Antibody substitutions against an RNA-binding S4 domain protein

The target is an RNA-binding S4 domain-containing protein from Bacillota.

Target sequence: MRLDKFLQVSRLIRRRTVAQEFCQSGKIRQNGRVSKPGARVNPGDVLEIDFGWKVTRVRVLTVEHLGTEKMYEELTSS

Starting antibody Fv, numbered sequentially along each chain: VH: EVQLVESGGGLVQPGGSLRLSCAASEFTFSDYAMSWVRQAPGKGLEWVSVIWITGSTNYADSVKGRFTISRDNSKNTLYLQMNSLRAEDTGVYYCARHKDPRLEYWGQGTLVTVSS VL: DIQMTQSPSSLSASVGDRVTITCQASQDVIIYLNWYQQKPGKAPKLLIFDDTKLQTGVPSRFSASGSGTDFTFTISSLQPEDIATYYCHQYSLISMTFGQGTRLEIK

Folding the sequences together gives this model.
């Protein structure tokens, strides 16, 4: 699944056009590296999202949207 | 309760400089993004600048290259350095604390008047 | 910067009326849209954040809707204490901009 689509369907970023802007602006790190909107997302990936007012770190649990299950778990920063 | 107190406003001539301060208390200052918002007399609100928790900054087009936002987390203080001031910069300047993108808490404002 | 065009610029309505204010963005890159109330001589007060969510302590007569470039703010039944100027405020990655404001008066 594309990174920009994953961000939208997981509800990390509500709109796909906004998710694309985050990626293009260098606001998303995937496994420690700045990523692009078309990057493939896999279970186990660590995403770091710079919202400006906070930085959110998550581990991808699944790329299959199953309705009620969260597609990621939040990581506590250390 | 969250407190934000602006200071440093005053009368300045066009082309002059002024530095505003915003003293913050009753919260962990370094955890929050901060903005300056201004309001000309009888006019609407205009966002001026933001400093994010990462230290990165953004500016309104009307102030880019003339104003610099900064913070000193050890002093719980937000700053706005204003250079090359113009008459259109006249107004009340508020500091405001972000909670997510919200400007949830606002100071009382400090008046800046740019006049010959 | 993204321009926010707010309509109307001023509005007169009676107590109990439904009041509607709109904002239109110049570009479809807005991440969040918020609504603020400002009474004369006071700092602005947040009413609605993240497009539709009410801030704590805000009465349920206030609501908002919209997405993309077109946003609407509604007071379902106008009260005397709602005399104020209302602003939309957009957040995007590079800037934040306010609408020009709507002055609301009671007839």
């Amino acid at each position: 699944m594309r990174l920009d689509k994953f961000l939208q369907v997981s509800r990390l970023i509500r709109r796909r056009t906004v998710a694309q802007e985050f990626c293009q602006s260098g606001k998303i790190r995937q496994n420690g590296r700045v990523s692009k909107p078309g990057a493939r997302v896999n279970p186990g990936d660590v995403l770091e999202i710079d919202f400006g007012w906070k930085v959110t770190r998550v581990r991808v649990l699944t790329v299959e949207h199953l309705g009620t299950e969260k597609m990621y778990e939040e990581l506590t920063s250390s | 309760e969250v407190q934000l107190v602006e200071s440093g406003g005053g009368l300045v001539q066009p082309g002059g400089s002024l530095r505003l301060s915003c003293a913050a208390s009753e919260f962990t200052f370094s955890d929050y993004a901060m903005s300056w918002v201004r309001q000309a007399p009888g006019k609407g609100l205009e966002w001026v600048s933001v400093i994010w928790i990462t230290g990165s900054t953004n500016y309104a087009d009307s102030v880019k290259g003339r104003f610099t936002i900064s913070r000193d987390n050890s002093k719980n203080t937000l700053y706005l350095q204003m250079n090359s001031l113009r008459a259109e910069d006249t107004g009340v300047y508020y500091c405001a604390r972000h909670k997510d993108p919200r400007l949830e808490y606002w100071g009382q404002g400090t008046l800046v008047t740019v006049s010959s | 910067d993204i321009q926010m065009t707010q309509s109307p610029s001023s509005l007169s309505a009676s107590v109990g009326d439904r009041v509607t204010i709109t904002c239109q963005a110049s570009q479809d890159v807005i991440i969040y849209l918020n609504w603020y109330q400002q009474k004369p001589g006071k700092a602005p007060k947040l009413l609605i954040f993240d497009d539709t969510k009410l801030q704590t302590g805000v009465p349920s007569r206030f609501s908002a809707s919209g997405s993309g470039t077109d946003f609407t703010f509604t007071i379902s039944s106008l009260q005397p204490e709602d005399i104020a100027t209302y602003y939309c405020h957009q957040y995007s990655l590079i800037s934040m901009t306010f609408g020009q404001g709507t002055r609301l008066e009671i007839k």

Every structure here is a prediction, and every binding outcome is inferred from those structures rather than measured.

1. Heavy D31S + heavy I53L + heavy D100I + light D51N, applied to the starting design, yields a looser predicted binder. Originally, heavy I53 shares a backbone hydrogen bond with target G52 and rests against target W53 and K54. Heavy D100 and, marginally, D31 also meet that tryptophan. Neutralizing light D51 plausibly costs its salt bridge to target R14, but the mutant cannot be placed reliably, so the cause stays open.

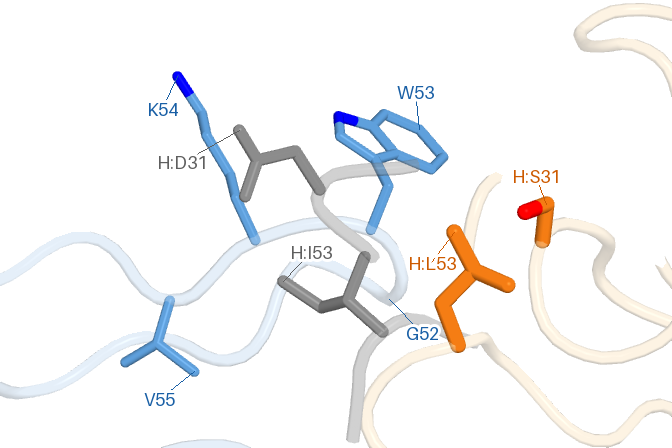
Heavy I53L and D31S near target G52, W53 and K54, with old side chains gray, new ones orange and target residues blue. Dashes in these pictures mark polar contacts in a single prediction; the text counts only contacts that most of the models share.

2. Consequence of heavy W52T + light I31Y + light D50W: weakened predicted binding. Heavy W52 covers target G52 and W53, light I31 meets target V18 and F22, and light D50 pairs with target R14. The new pose is uncertain, but lost aromatic surface, crowding or a missing charge could each contribute. The starting sequence remains the working design.

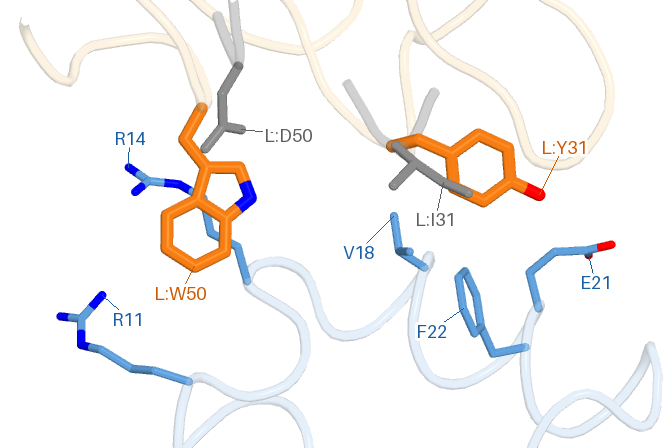
Light I31Y and D50W near target R14, V18 and F22.

3. For heavy T54R + light V29N, the model expects binding to rise. In CDR-H2, threonine only grazes the target, whereas the long, positive arginine forms salt bridges with target E48 and D50 and lies against target V55. In CDR-L1, asparagine adds a hydrogen bond to target E21 where valine had no steady partner. These gains apparently outweigh a lost salt bridge between light D28 and target R15. Both substitutions enter the working design.

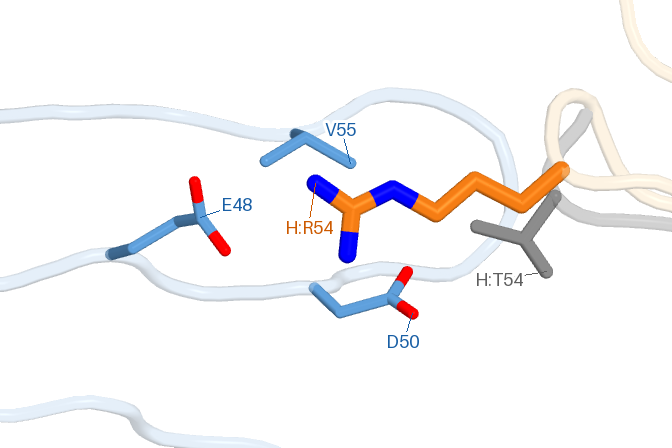
Heavy T54R beside target E48, D50 and V55.

4. Heavy P101G yields a binder predicted to be equivalent to the working design. The CDR-H3 proline leans on target W53, while glycine hardly reaches it, suggesting that this contact is dispensable. Proline stays for now.

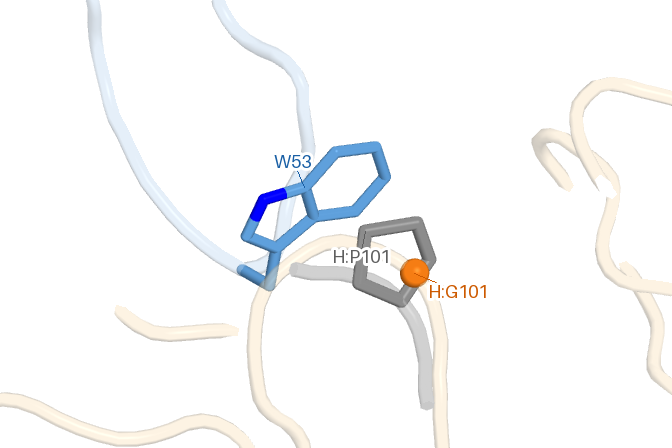
Heavy P101G beside target W53.

5. Consequence of heavy A33S + heavy D100N: weakened binding in the model. Heavy A33 in CDR-H1 sits against target W53, and heavy D100 skims target W53 and K54. A hydroxyl may suit the ring less well than a plain methyl, but with two substitutions and no dependable pose, this is conjecture. Neither is kept.

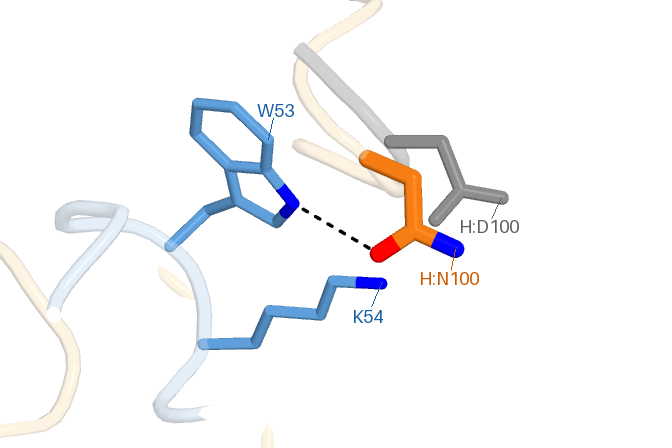
Heavy D100N near target W53 and K54.

6. For heavy A33Q + light N29H, the model expects binding to fall sharply. Glutamine puts a long polar side chain where alanine meets target W53, and histidine replaces the asparagine bonded to target E21. No convincing complex emerges to separate their effects, and both are dropped.

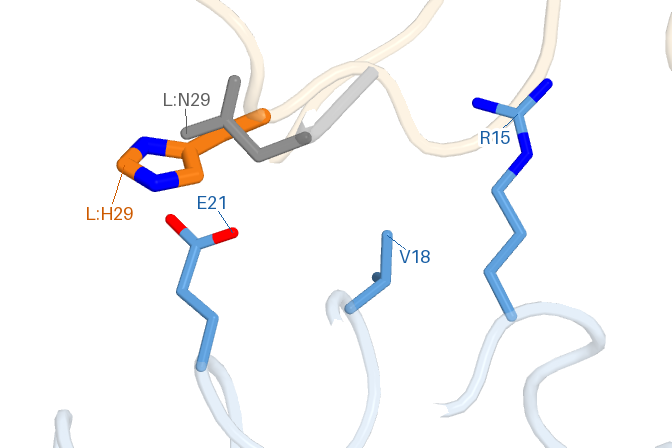
Light N29H near target R15, V18 and E21.

7. Heavy I53E, applied alone, yields a much looser predicted binder, with no trustworthy pose. Isoleucine offers a nonpolar surface to target W53 and K54 while its backbone bonds to target G52. Glutamate could in principle attract the lysine, but the result suggests that hydrophobic fit matters more here. Isoleucine stays.

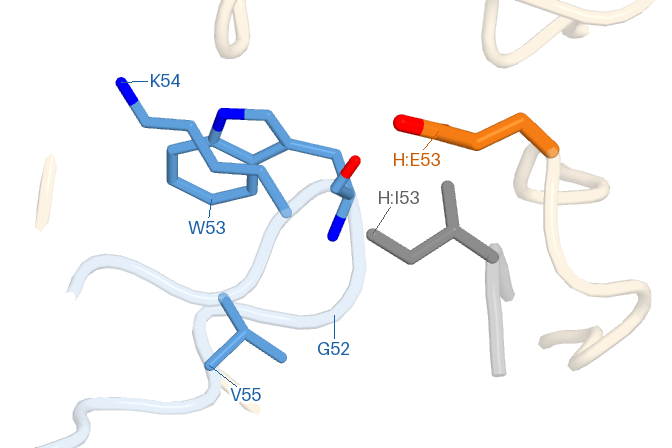
Heavy I53E near target G52, W53 and K54.

8. Consequence of heavy I53V + heavy R54T + light N29D + light Y32P: greatly weakened predicted binding. Valine shortens the side chain beside target W53, and threonine removes the charge that pairs with target E48 and D50. Aspartate may repel target E21, while proline, replacing a tyrosine that brushes target R14, may distort CDR-L1. The pose is unresolved, and the mutant is discarded.

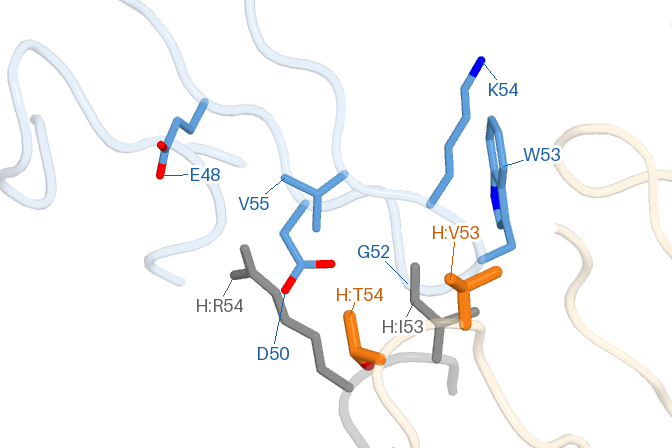
Heavy I53V and R54T near target E48, D50, G52 and W53.

9. For light I31A, the model expects binding to hold. Isoleucine's contact with target F22 gives way to one with target V18 and a backbone hydrogen bond to target R14, and light D28 regains its salt bridge to target R15. The loop seems to compensate for the smaller side chain. The working design is unchanged.

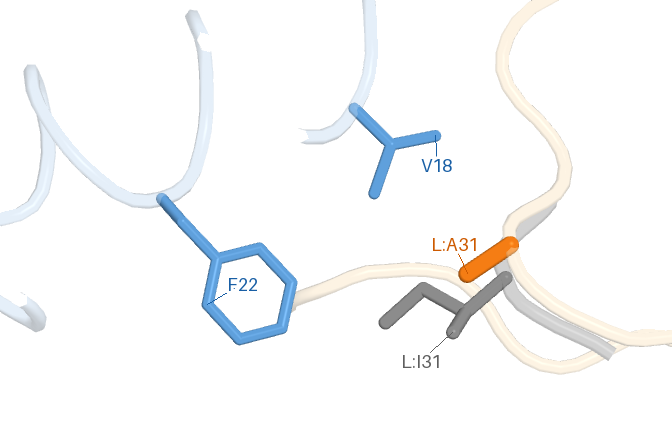
Light I31A beside target V18 and F22.

10. Heavy A33I + heavy I53R + light D28G + light L93I yields a far looser predicted binder. The heavy substitutions bring bulk and charge next to target W53. Light D28 has only faint contacts to lose, but light L93 in CDR-L3 nestles against target E21, F22 and K27, where different branching might fit poorly. Without a credible pose, no culprit can be identified. None is retained.

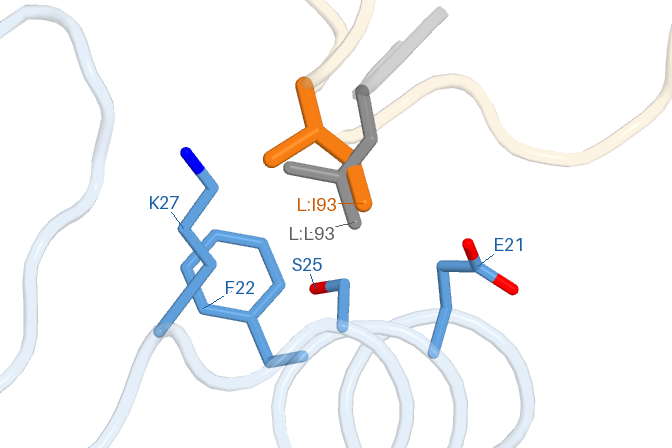
Light L93I near target E21, F22 and K27.

11. Consequence of heavy P101G + light I30H + light Y32E + light Y91L: preserved predicted binding. Histidine hydrogen-bonds to target R15, which isoleucine scarcely reaches, and leucine takes over tyrosine's contact with target W53. Glutamate finds no steady partner, and glycine again withdraws from the tryptophan. Light D28 and I31 also gain contacts, yet no net benefit appears, so the working design stands.

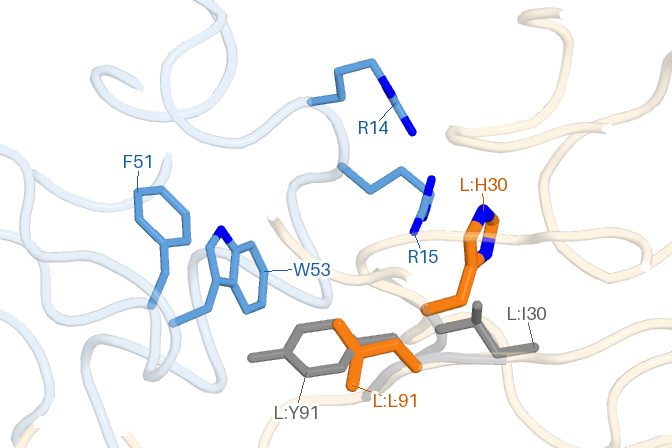
Light I30H and Y91L near target R15 and W53.

12. For light I30Y + light Y32F + light D51E, the model expects binding to rise. Light Y30 lies against target R15, and aromatic rings are generally good partners for arginine. Light E51 keeps the salt bridge to target R14. Light F32 has no steady contact at this stage, although neighboring I31 now reaches target W53. Their separate contributions are unknown, and all three are carried forward.

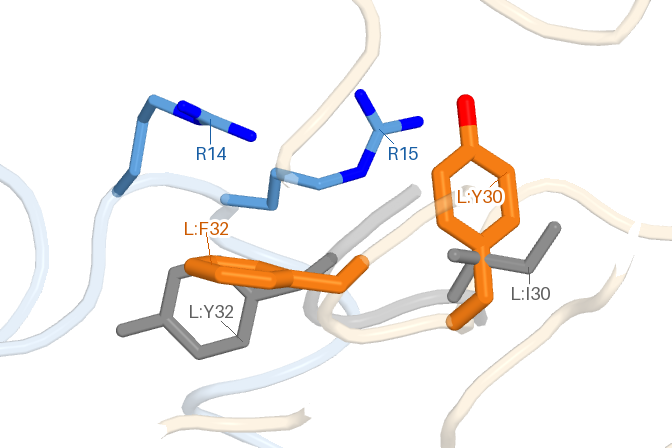
Light I30Y and Y32F near target R14 and R15.

13. Light I94H, applied to the updated working design, yields a tighter predicted binder. This CDR-L3 isoleucine has no stable contact, whereas histidine hydrogen-bonds to target S25, probably by giving its hydroxyl a polar partner. Heavy A33 also regains contact with target W53. The gain belongs to a single substitution, which is kept.

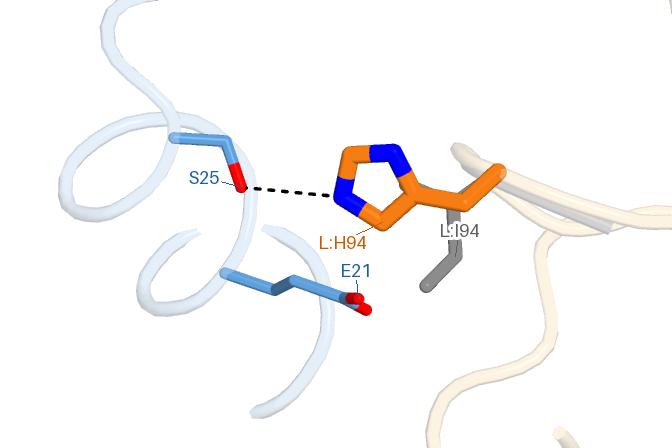
Light I94H beside target E21 and S25.

14. Consequence of heavy P101G + light D28K + light D50Q + light Y91L: strengthened predicted binding. Light K28 loses aspartate's backbone hydrogen bond to target R15, and light Q50 gives up a salt bridge to target R14. Leucine maintains contact with target W53, while glycine mostly loses it. The gain may come from resettling elsewhere: heavy W52 engages target W53, light Y30 hydrogen-bonds to target R15, and the light I31 backbone bonds to target R14. All four join the working design.

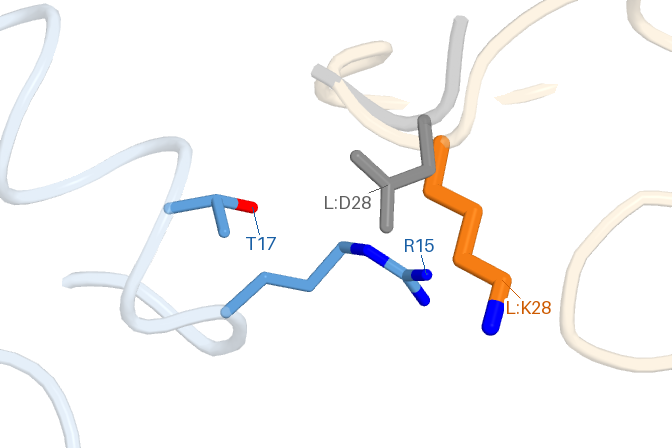
Light D28K near target R15 and T17.

15. For light K28F + light N29H + light L93F, the model expects binding to fall. Light positions 28 and 29 only skim the target before and after, N29 having already lost its bond to target E21. Light F93 keeps leucine's contacts with target E21, F22 and K27 and adds S25. The contacts do not explain the decline, and the mutant is set aside.

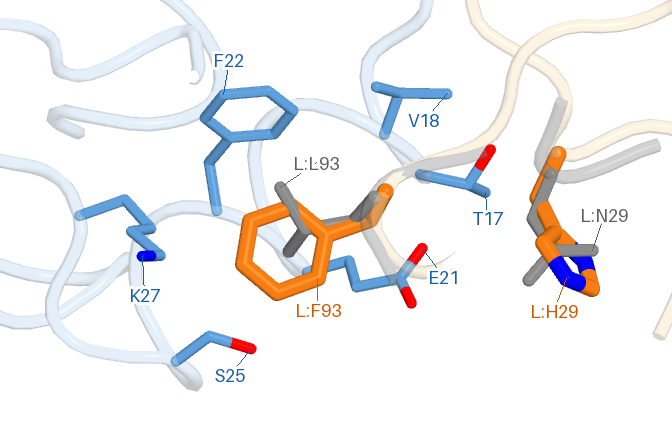
Light L93F and N29H near target V18, E21, F22 and S25.

The best design is mutant 14, carrying heavy T54R + P101G and light D28K + V29N + I30Y + Y32F + D50Q + D51E + Y91L + I94H. It is predicted to bind far better than the start, with moderate confidence in its interface.

Final sequence: VH: EVQLVESGGGLVQPGGSLRLSCAASEFTFSDYAMSWVRQAPGKGLEWVSVIWIRGSTNYADSVKGRFTISRDNSKNTLYLQMNSLRAEDTGVYYCARHKDGRLEYWGQGTLVTVSS VL: DIQMTQSPSSLSASVGDRVTITCQASQKNYIFLNWYQQKPGKAPKLLIFQETKLQTGVPSRFSASGSGTDFTFTISSLQPEDIATYYCHQLSLHSMTFGQGTRLEIK

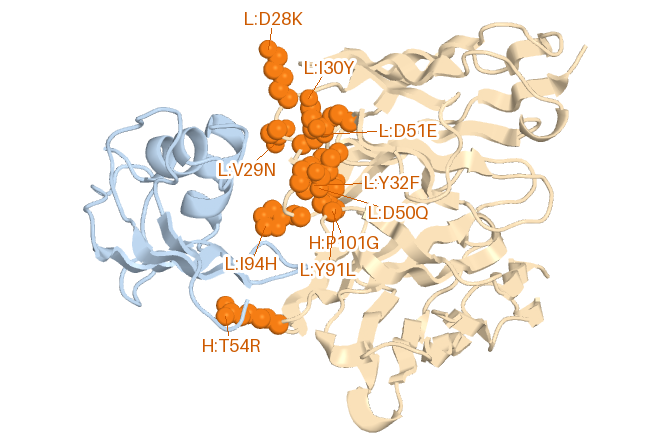
The final complex, with the target pale blue, the antibody pale orange and side chains differing from the start as orange spheres.

The predictions favor a largely nonpolar cradle for target W53, formed by heavy A33, W52 and I53 and light I31, F32 and L91. Heavy I53 also supplies a backbone bond to target G52, and light L93 covers target F22. Around this core, they favor a positive side chain at heavy 54 for target E48, an acid at light 51 for target R14, a tyrosine at light 30 for target R15, and a hydrogen-bonding histidine at light 94 for target S25. Of these four, only the histidine is tested alone.

The clearest thing to avoid is glutamate at heavy 53. Other replacements there, and those at heavy 33 and light 93, accompany predicted losses, though always in combination. Heavy 101 and light 31 tolerate smaller residues, and not every salt bridge needs saving: the best design does without the acids at light 28 and 50.